Designing a minibinder against a bacterial HigA antidote protein

This site poses the problem of covering nonpolar side chains that lie among acidic ones, along a surface made of both helices and loops. A binder has to bury the greasy patches without leaving nearby charges and backbone groups stripped of water and unpaired. The target was a bacterial addiction module antidote protein of the HigA family, and the binder was a 94-residue helical miniprotein. All structures and binding outcomes here were computed, not measured.

Target sequence: MTIQRQHLDQIDFSDVAEGADLMPPVTPGEILRTDFMEPLGLSANALAKALHVPPNRITAILNGTRSITADTALRLARYFKTTPQSWLNLQKNYELEVAKRTVGRAIETEVEPYAA

Starting binder: QIDFKEAFKKFIELIFGDDFEEALELLEELFKDFGQTPYFKNQYSQFKDEVKEIRENNSDEEEIKTKIIKAIKDFLSEMQRRYKAYKSLFSPSQ

The binder's helix 1 lay against the target's N-terminal stretch, helix 3 touched target T34 and P39, and the long helix 4 ran from target M1 to L90. Each mutant was built on the current lead, initially the starting binder, and compared with it. All substitutions were in the binder.

The first mutant was E61L/R81F. E61 had rested on target M1, while R81 lay against target A20, M23 and V26 and hydrogen bonded to the P24 backbone. The pair was predicted to diminish binding, and no reliable complex emerged. Phenylalanine cannot make that hydrogen bond, a possible cause, though neither substitution was tested alone.

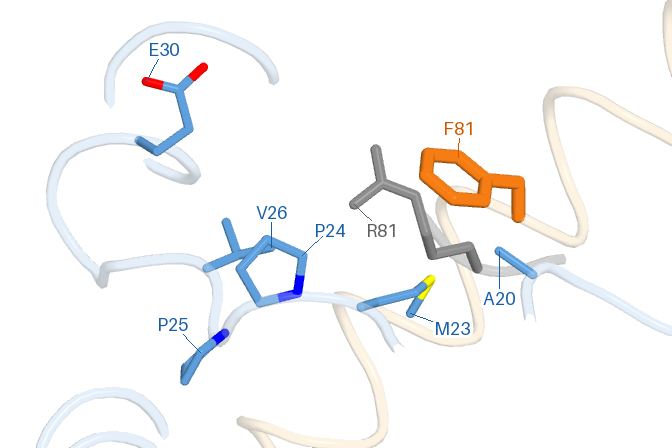
R81F near target A20, M23, P24 and V26, with the old side chain in gray, the new one in orange and target residues in blue. The close-ups each come from a single predicted structure, whose polar contacts are dashed; only those that persist from model to model count as bonds in the text.

In Q1I/R82V, Q1 had no lasting target contact, whereas R82 covered target V26 and I31, formed salt bridges with E30 and D35, and hydrogen bonded to T34 and the E30 backbone. This mutant was expected to hurt binding, and its placement was uncertain. Valine probably lacked the reach and polar groups to replace arginine.

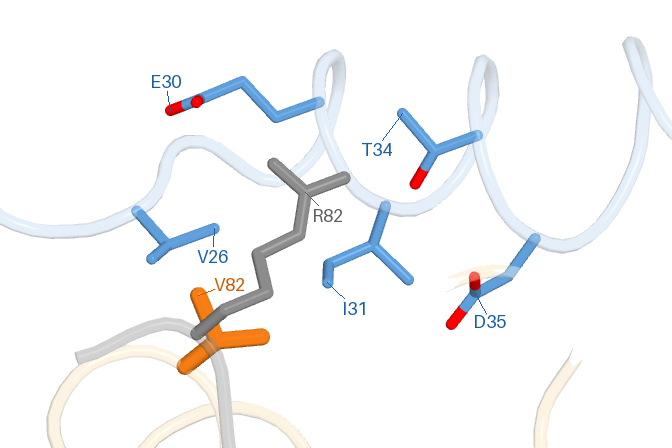
R82V with target V26, E30, I31, T34 and D35.

F16L/R81K changed the ring lying on target M1, T2 and I3, along with the arginine beside target P24. Binding was predicted to diminish, again without a dependable model. Lysine keeps the charge, so charge alone may not suffice at 81, although F16L could have contributed.

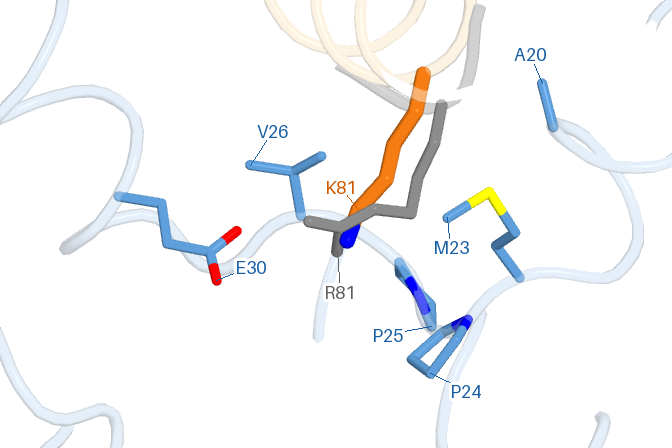
R81K with target A20, M23, P24 and V26.

P38H replaced a helix 3 proline that touched target P39. It was predicted to boost binding and became the current lead. Histidine touched the same residue, so the contacts did not explain the gain.

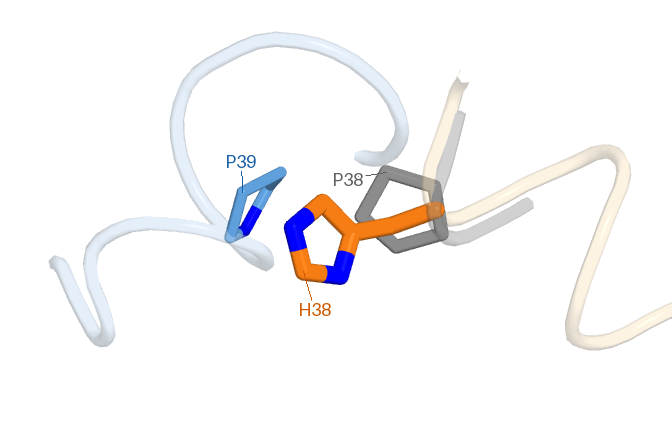
P38H beside target P39.

Next came F16T/R81Y. F16 still covered target M1 to I3, and R81 now also had a salt bridge to target E30. The prediction was for sharply diminished binding, with no credible docking. Threonine offers less nonpolar surface and tyrosine has no positive charge, and either could have mattered.

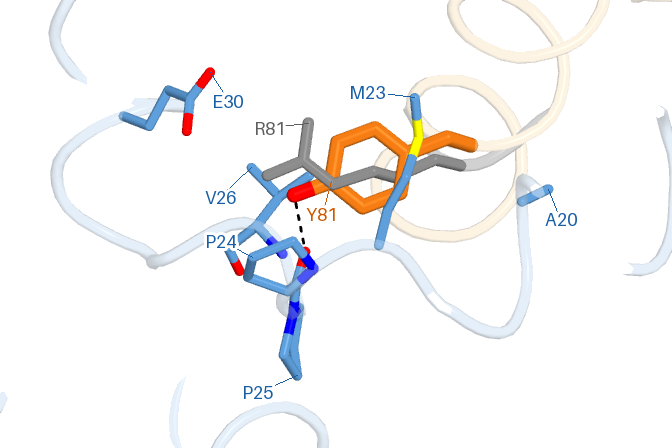
R81Y with target M23, P24, V26 and E30.

R82Y changed an arginine that, in the current lead, contacted target V26 and I31 and hydrogen bonded to T34. Predicted binding stayed about level, and the arginine was retained. Tyrosine preserved those contacts and also leaned on and hydrogen bonded to target D35. Elsewhere, binder K5 met target F13 and binder S88 met target L90. A long side chain with a polar tip seemed adequate even without charge.

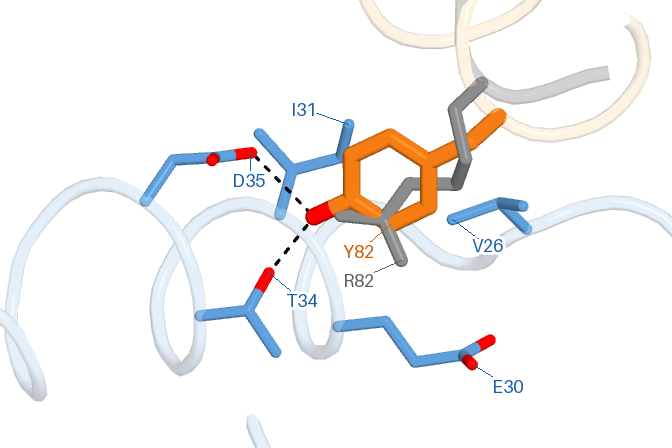
R82Y with target V26, I31, T34 and D35.

E61K reversed the charge of the residue resting on target M1. It was expected neither to help nor to hurt, and was not kept. Lysine still touched M1, plausibly through its aliphatic stem.

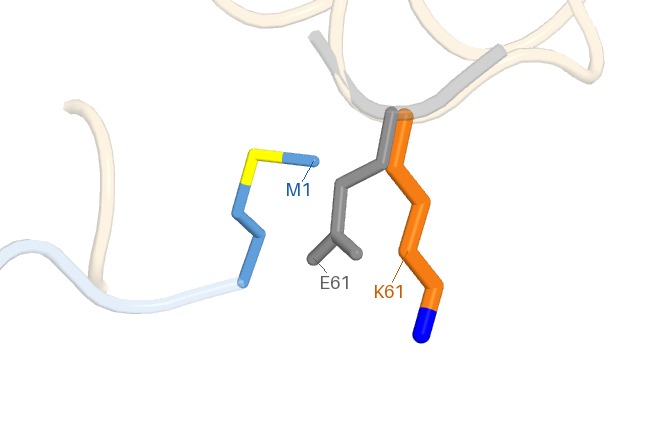
E61K beside target M1.

E61R put arginine in place of the same glutamate on target M1. Predicted binding again hardly moved, and E61 stayed. The contact persisted, suggesting that the sign of the charge mattered little here.

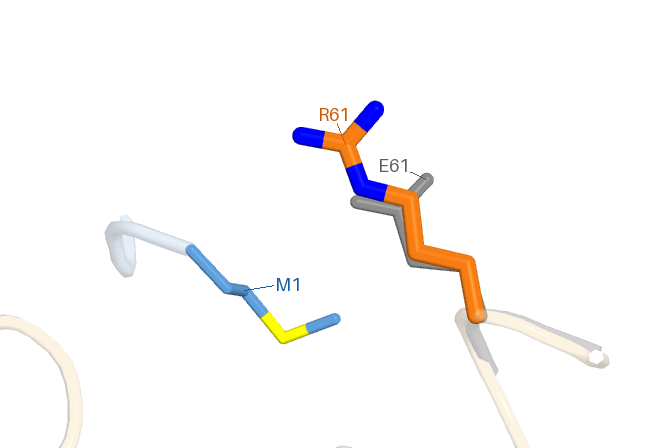
E61R beside target M1.

F16L was then tried alone, shrinking the side chain on target M1, T2 and I3. Binding was predicted to be much the same, and the lead was unchanged. Yet leucine made no stable contact, binder I12 lost target I3, and binder I64 lost target M1. These contacts appeared dispensable, which cast suspicion on R81K in the earlier pair.

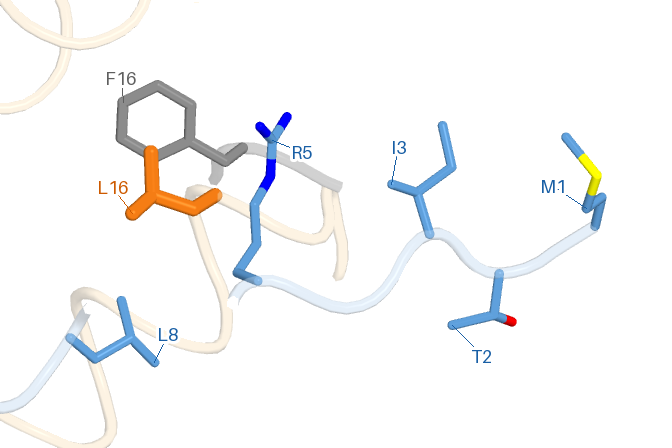
F16L with target M1, T2, I3, R5 and L8.

A85L enlarged an alanine that sat against target V26. It was expected to hurt binding, and the binder could not be placed reliably. There was probably too little room for leucine where helix 4 approached the target loop.

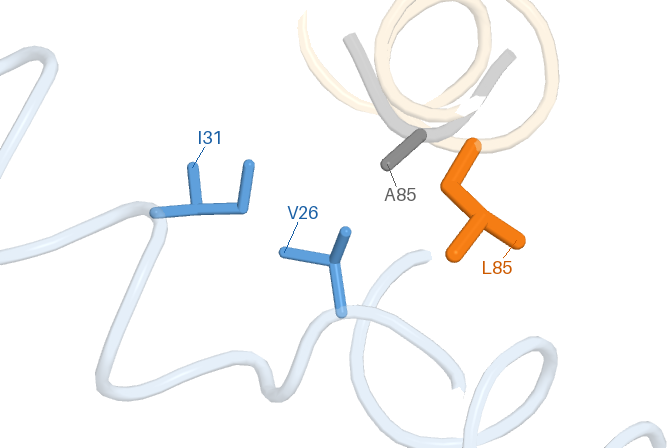
A85L with target V26 and I31.

In S88V/L89F, S88 had touched target N93, while L89 lay on target F36, S86 and L90, with a backbone hydrogen bond to S86. The pair was predicted to boost binding greatly and became the current lead. V88 reached target N89 and L90 as well as N93, and F89 added target T82 and W87 to the leucine's contacts. Both probably buried more nonpolar surface, with the new ring finding aromatic neighbours, but their shares could not be separated.

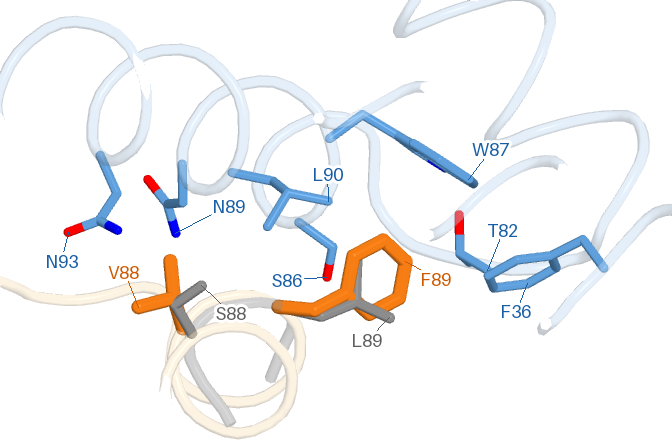
S88V/L89F with target F36, T82, S86, W87, N89, L90 and N93.

F16V/E62D/R81H/Y86W followed. F16 covered target M1 to I3, and R81 engaged target M23, V26, E30 and the P24 backbone. Neither E62 nor Y86 had a persistent contact. The combination was expected to help and was carried forward. H81 gave up the E30 salt bridge but hydrogen bonded to the backbone of both target A20 and P24, nestling against A20, M23, P25 and V26. Binder V16 kept the ring's contacts, D62 stayed clear, and W86 grazed target I31 and D35. Binder K65 gained target M1 and the T2 backbone, while E13 replaced I12 against target I3. Histidine's compact, hydrogen-bonding ring may have suited the loop, though no substitution could be credited individually.

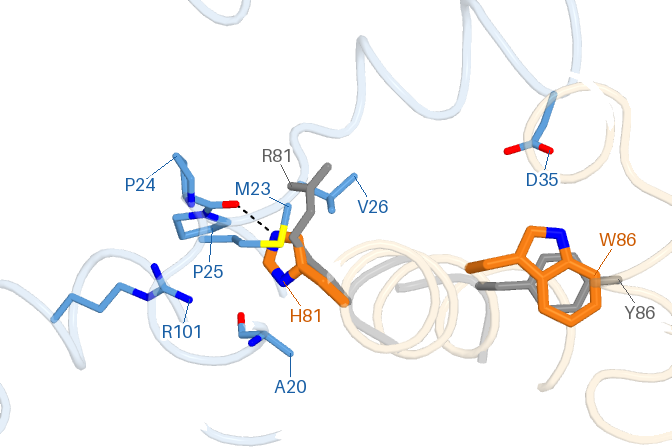
R81H/Y86W with target A20, M23, P24, P25, V26 and D35.

V88E introduced a charge where valine had touched target N89, L90 and N93. It was predicted to diminish binding. Glutamate hydrogen bonded to N93 but left N89 and L90, and binder F90 lost target F36. The polar bond apparently did not repay the lost packing, which supported a role for valine itself.

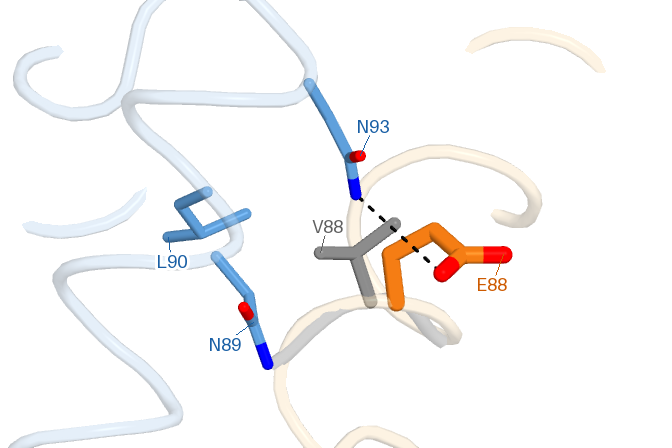
V88E with target N89, L90 and N93.

H81D/F89T altered the histidine bonded to the target's A20 and P24 backbone and the phenylalanine beside target F36, W87 and L90. This was expected to hurt badly, and no trustworthy complex was obtained. Aspartate cannot normally donate hydrogen bonds to backbone carbonyls, and threonine is too small to replace the ring, so both may have contributed.

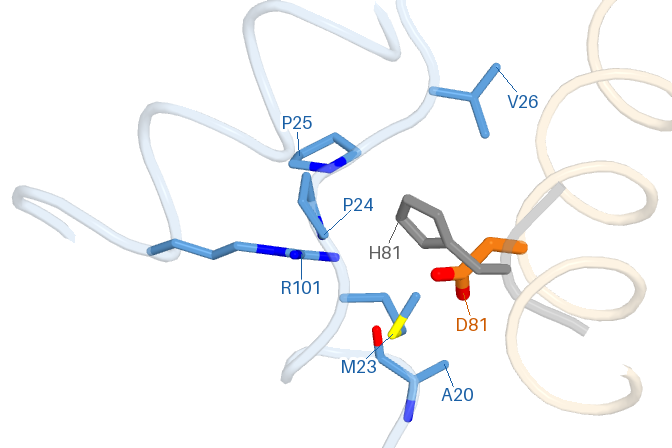
H81D with target A20, M23, P24, P25 and V26.

In K5I/E6D, K5 had rested on target F13 and E6 had a salt bridge to target R5. No real change in binding was predicted, and neither was adopted. Isoleucine still touched F13, while the shorter aspartate lost the bridge, which was perhaps too exposed to be worth much.

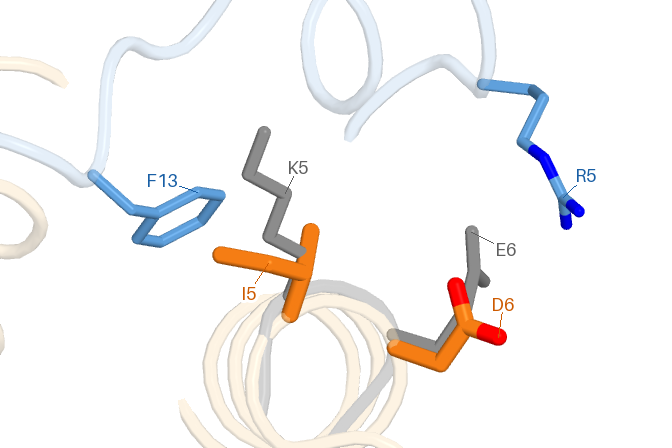
K5I/E6D with target R5 and F13.

T37K/Y39N changed a loop threonine that skimmed target D35 and a tyrosine that lay on target T34. Binding was predicted to diminish steeply. K37 found no regular partner, and N39 only brushed T34 and D35. Binder R82 also lost target V26, and binder F90 lost target F36. The tyrosine ring may have steadied the neighbouring interface, although T37K could share the blame.

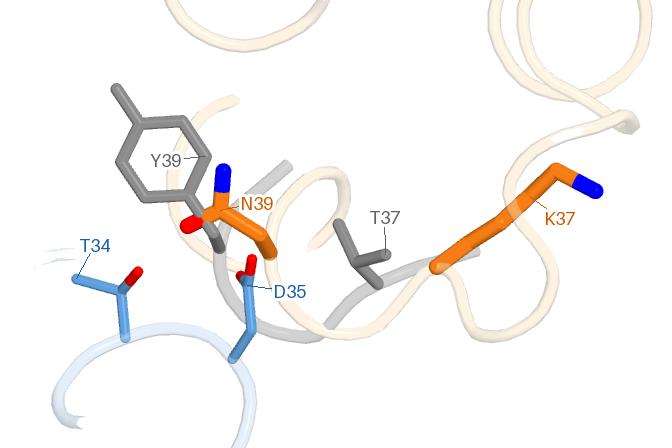
T37K/Y39N with target T34 and D35.

F8M/L76M replaced a phenylalanine on target F13 and a leucine that just reached target V16. The pair was predicted to boost binding and became the current lead. Each methionine kept its predecessor's contact. Binder K73 gained target F13, S77 gained target A20, and I12 took target I3 back from E13. Flexible methionines may have let the helices settle differently, but the contacts did not single out either one.

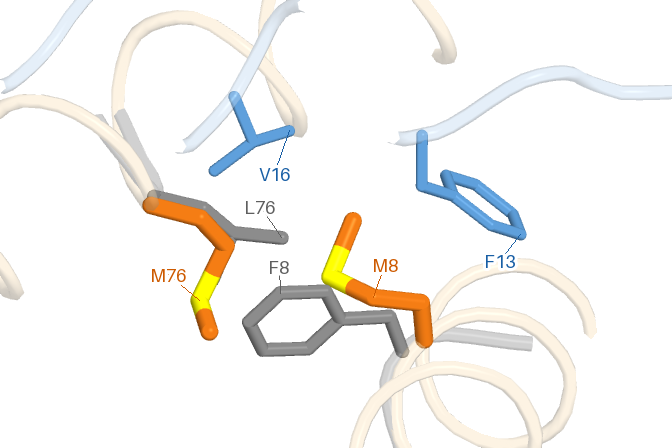
F8M/L76M with target F13 and V16.

That mutant was the best design overall, with a confidently modelled interface and much stronger predicted binding than the start. It carried F8M, F16V, P38H, E62D, L76M, R81H, Y86W, S88V and L89F.

Final binder: QIDFKEAMKKFIELIVGDDFEEALELLEELFKDFGQTHYFKNQYSQFKDEVKEIRENNSDEDEIKTKIIKAIKDFMSEMQHRYKAWKVFFSPSQ

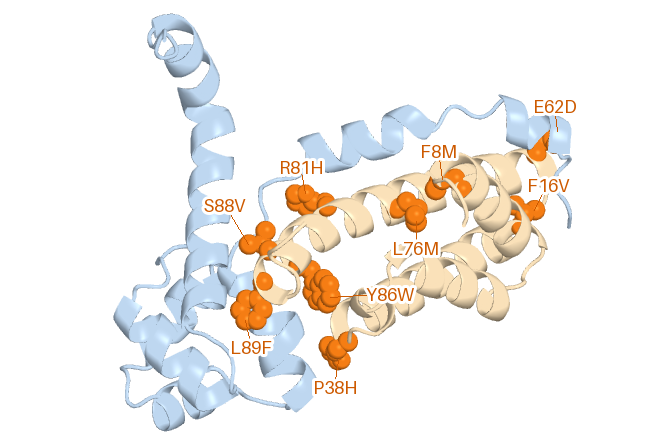
The whole final complex, with the target in pale blue, the binder in pale orange and side chains that differ from the start as orange spheres.

For this target, the predictions favored an interface carried mainly by the far end of helix 4. That meant an aromatic ring at binder 89 against target F36, W87 and L90, a compact nonpolar residue at 88, and a small one at 85 facing target V26. Position 82 accepted arginine or tyrosine, both long and able to hydrogen bond to target T34. At 81, histidine or arginine paired with the target's loop backbone, whereas phenylalanine, tyrosine, lysine and aspartate appeared only in mutants with poorer predicted binding, always alongside another substitution.

Beyond that core, the predictions favored histidine at binder 38, tyrosine at 39, and methionines at 8 and 76 as a pair. Positions 5, 6, 16 and 61 tolerated some change. They argued against bulk at 85, glutamate at 88, and combinations that shortened the side chains at 39, 82 or 89.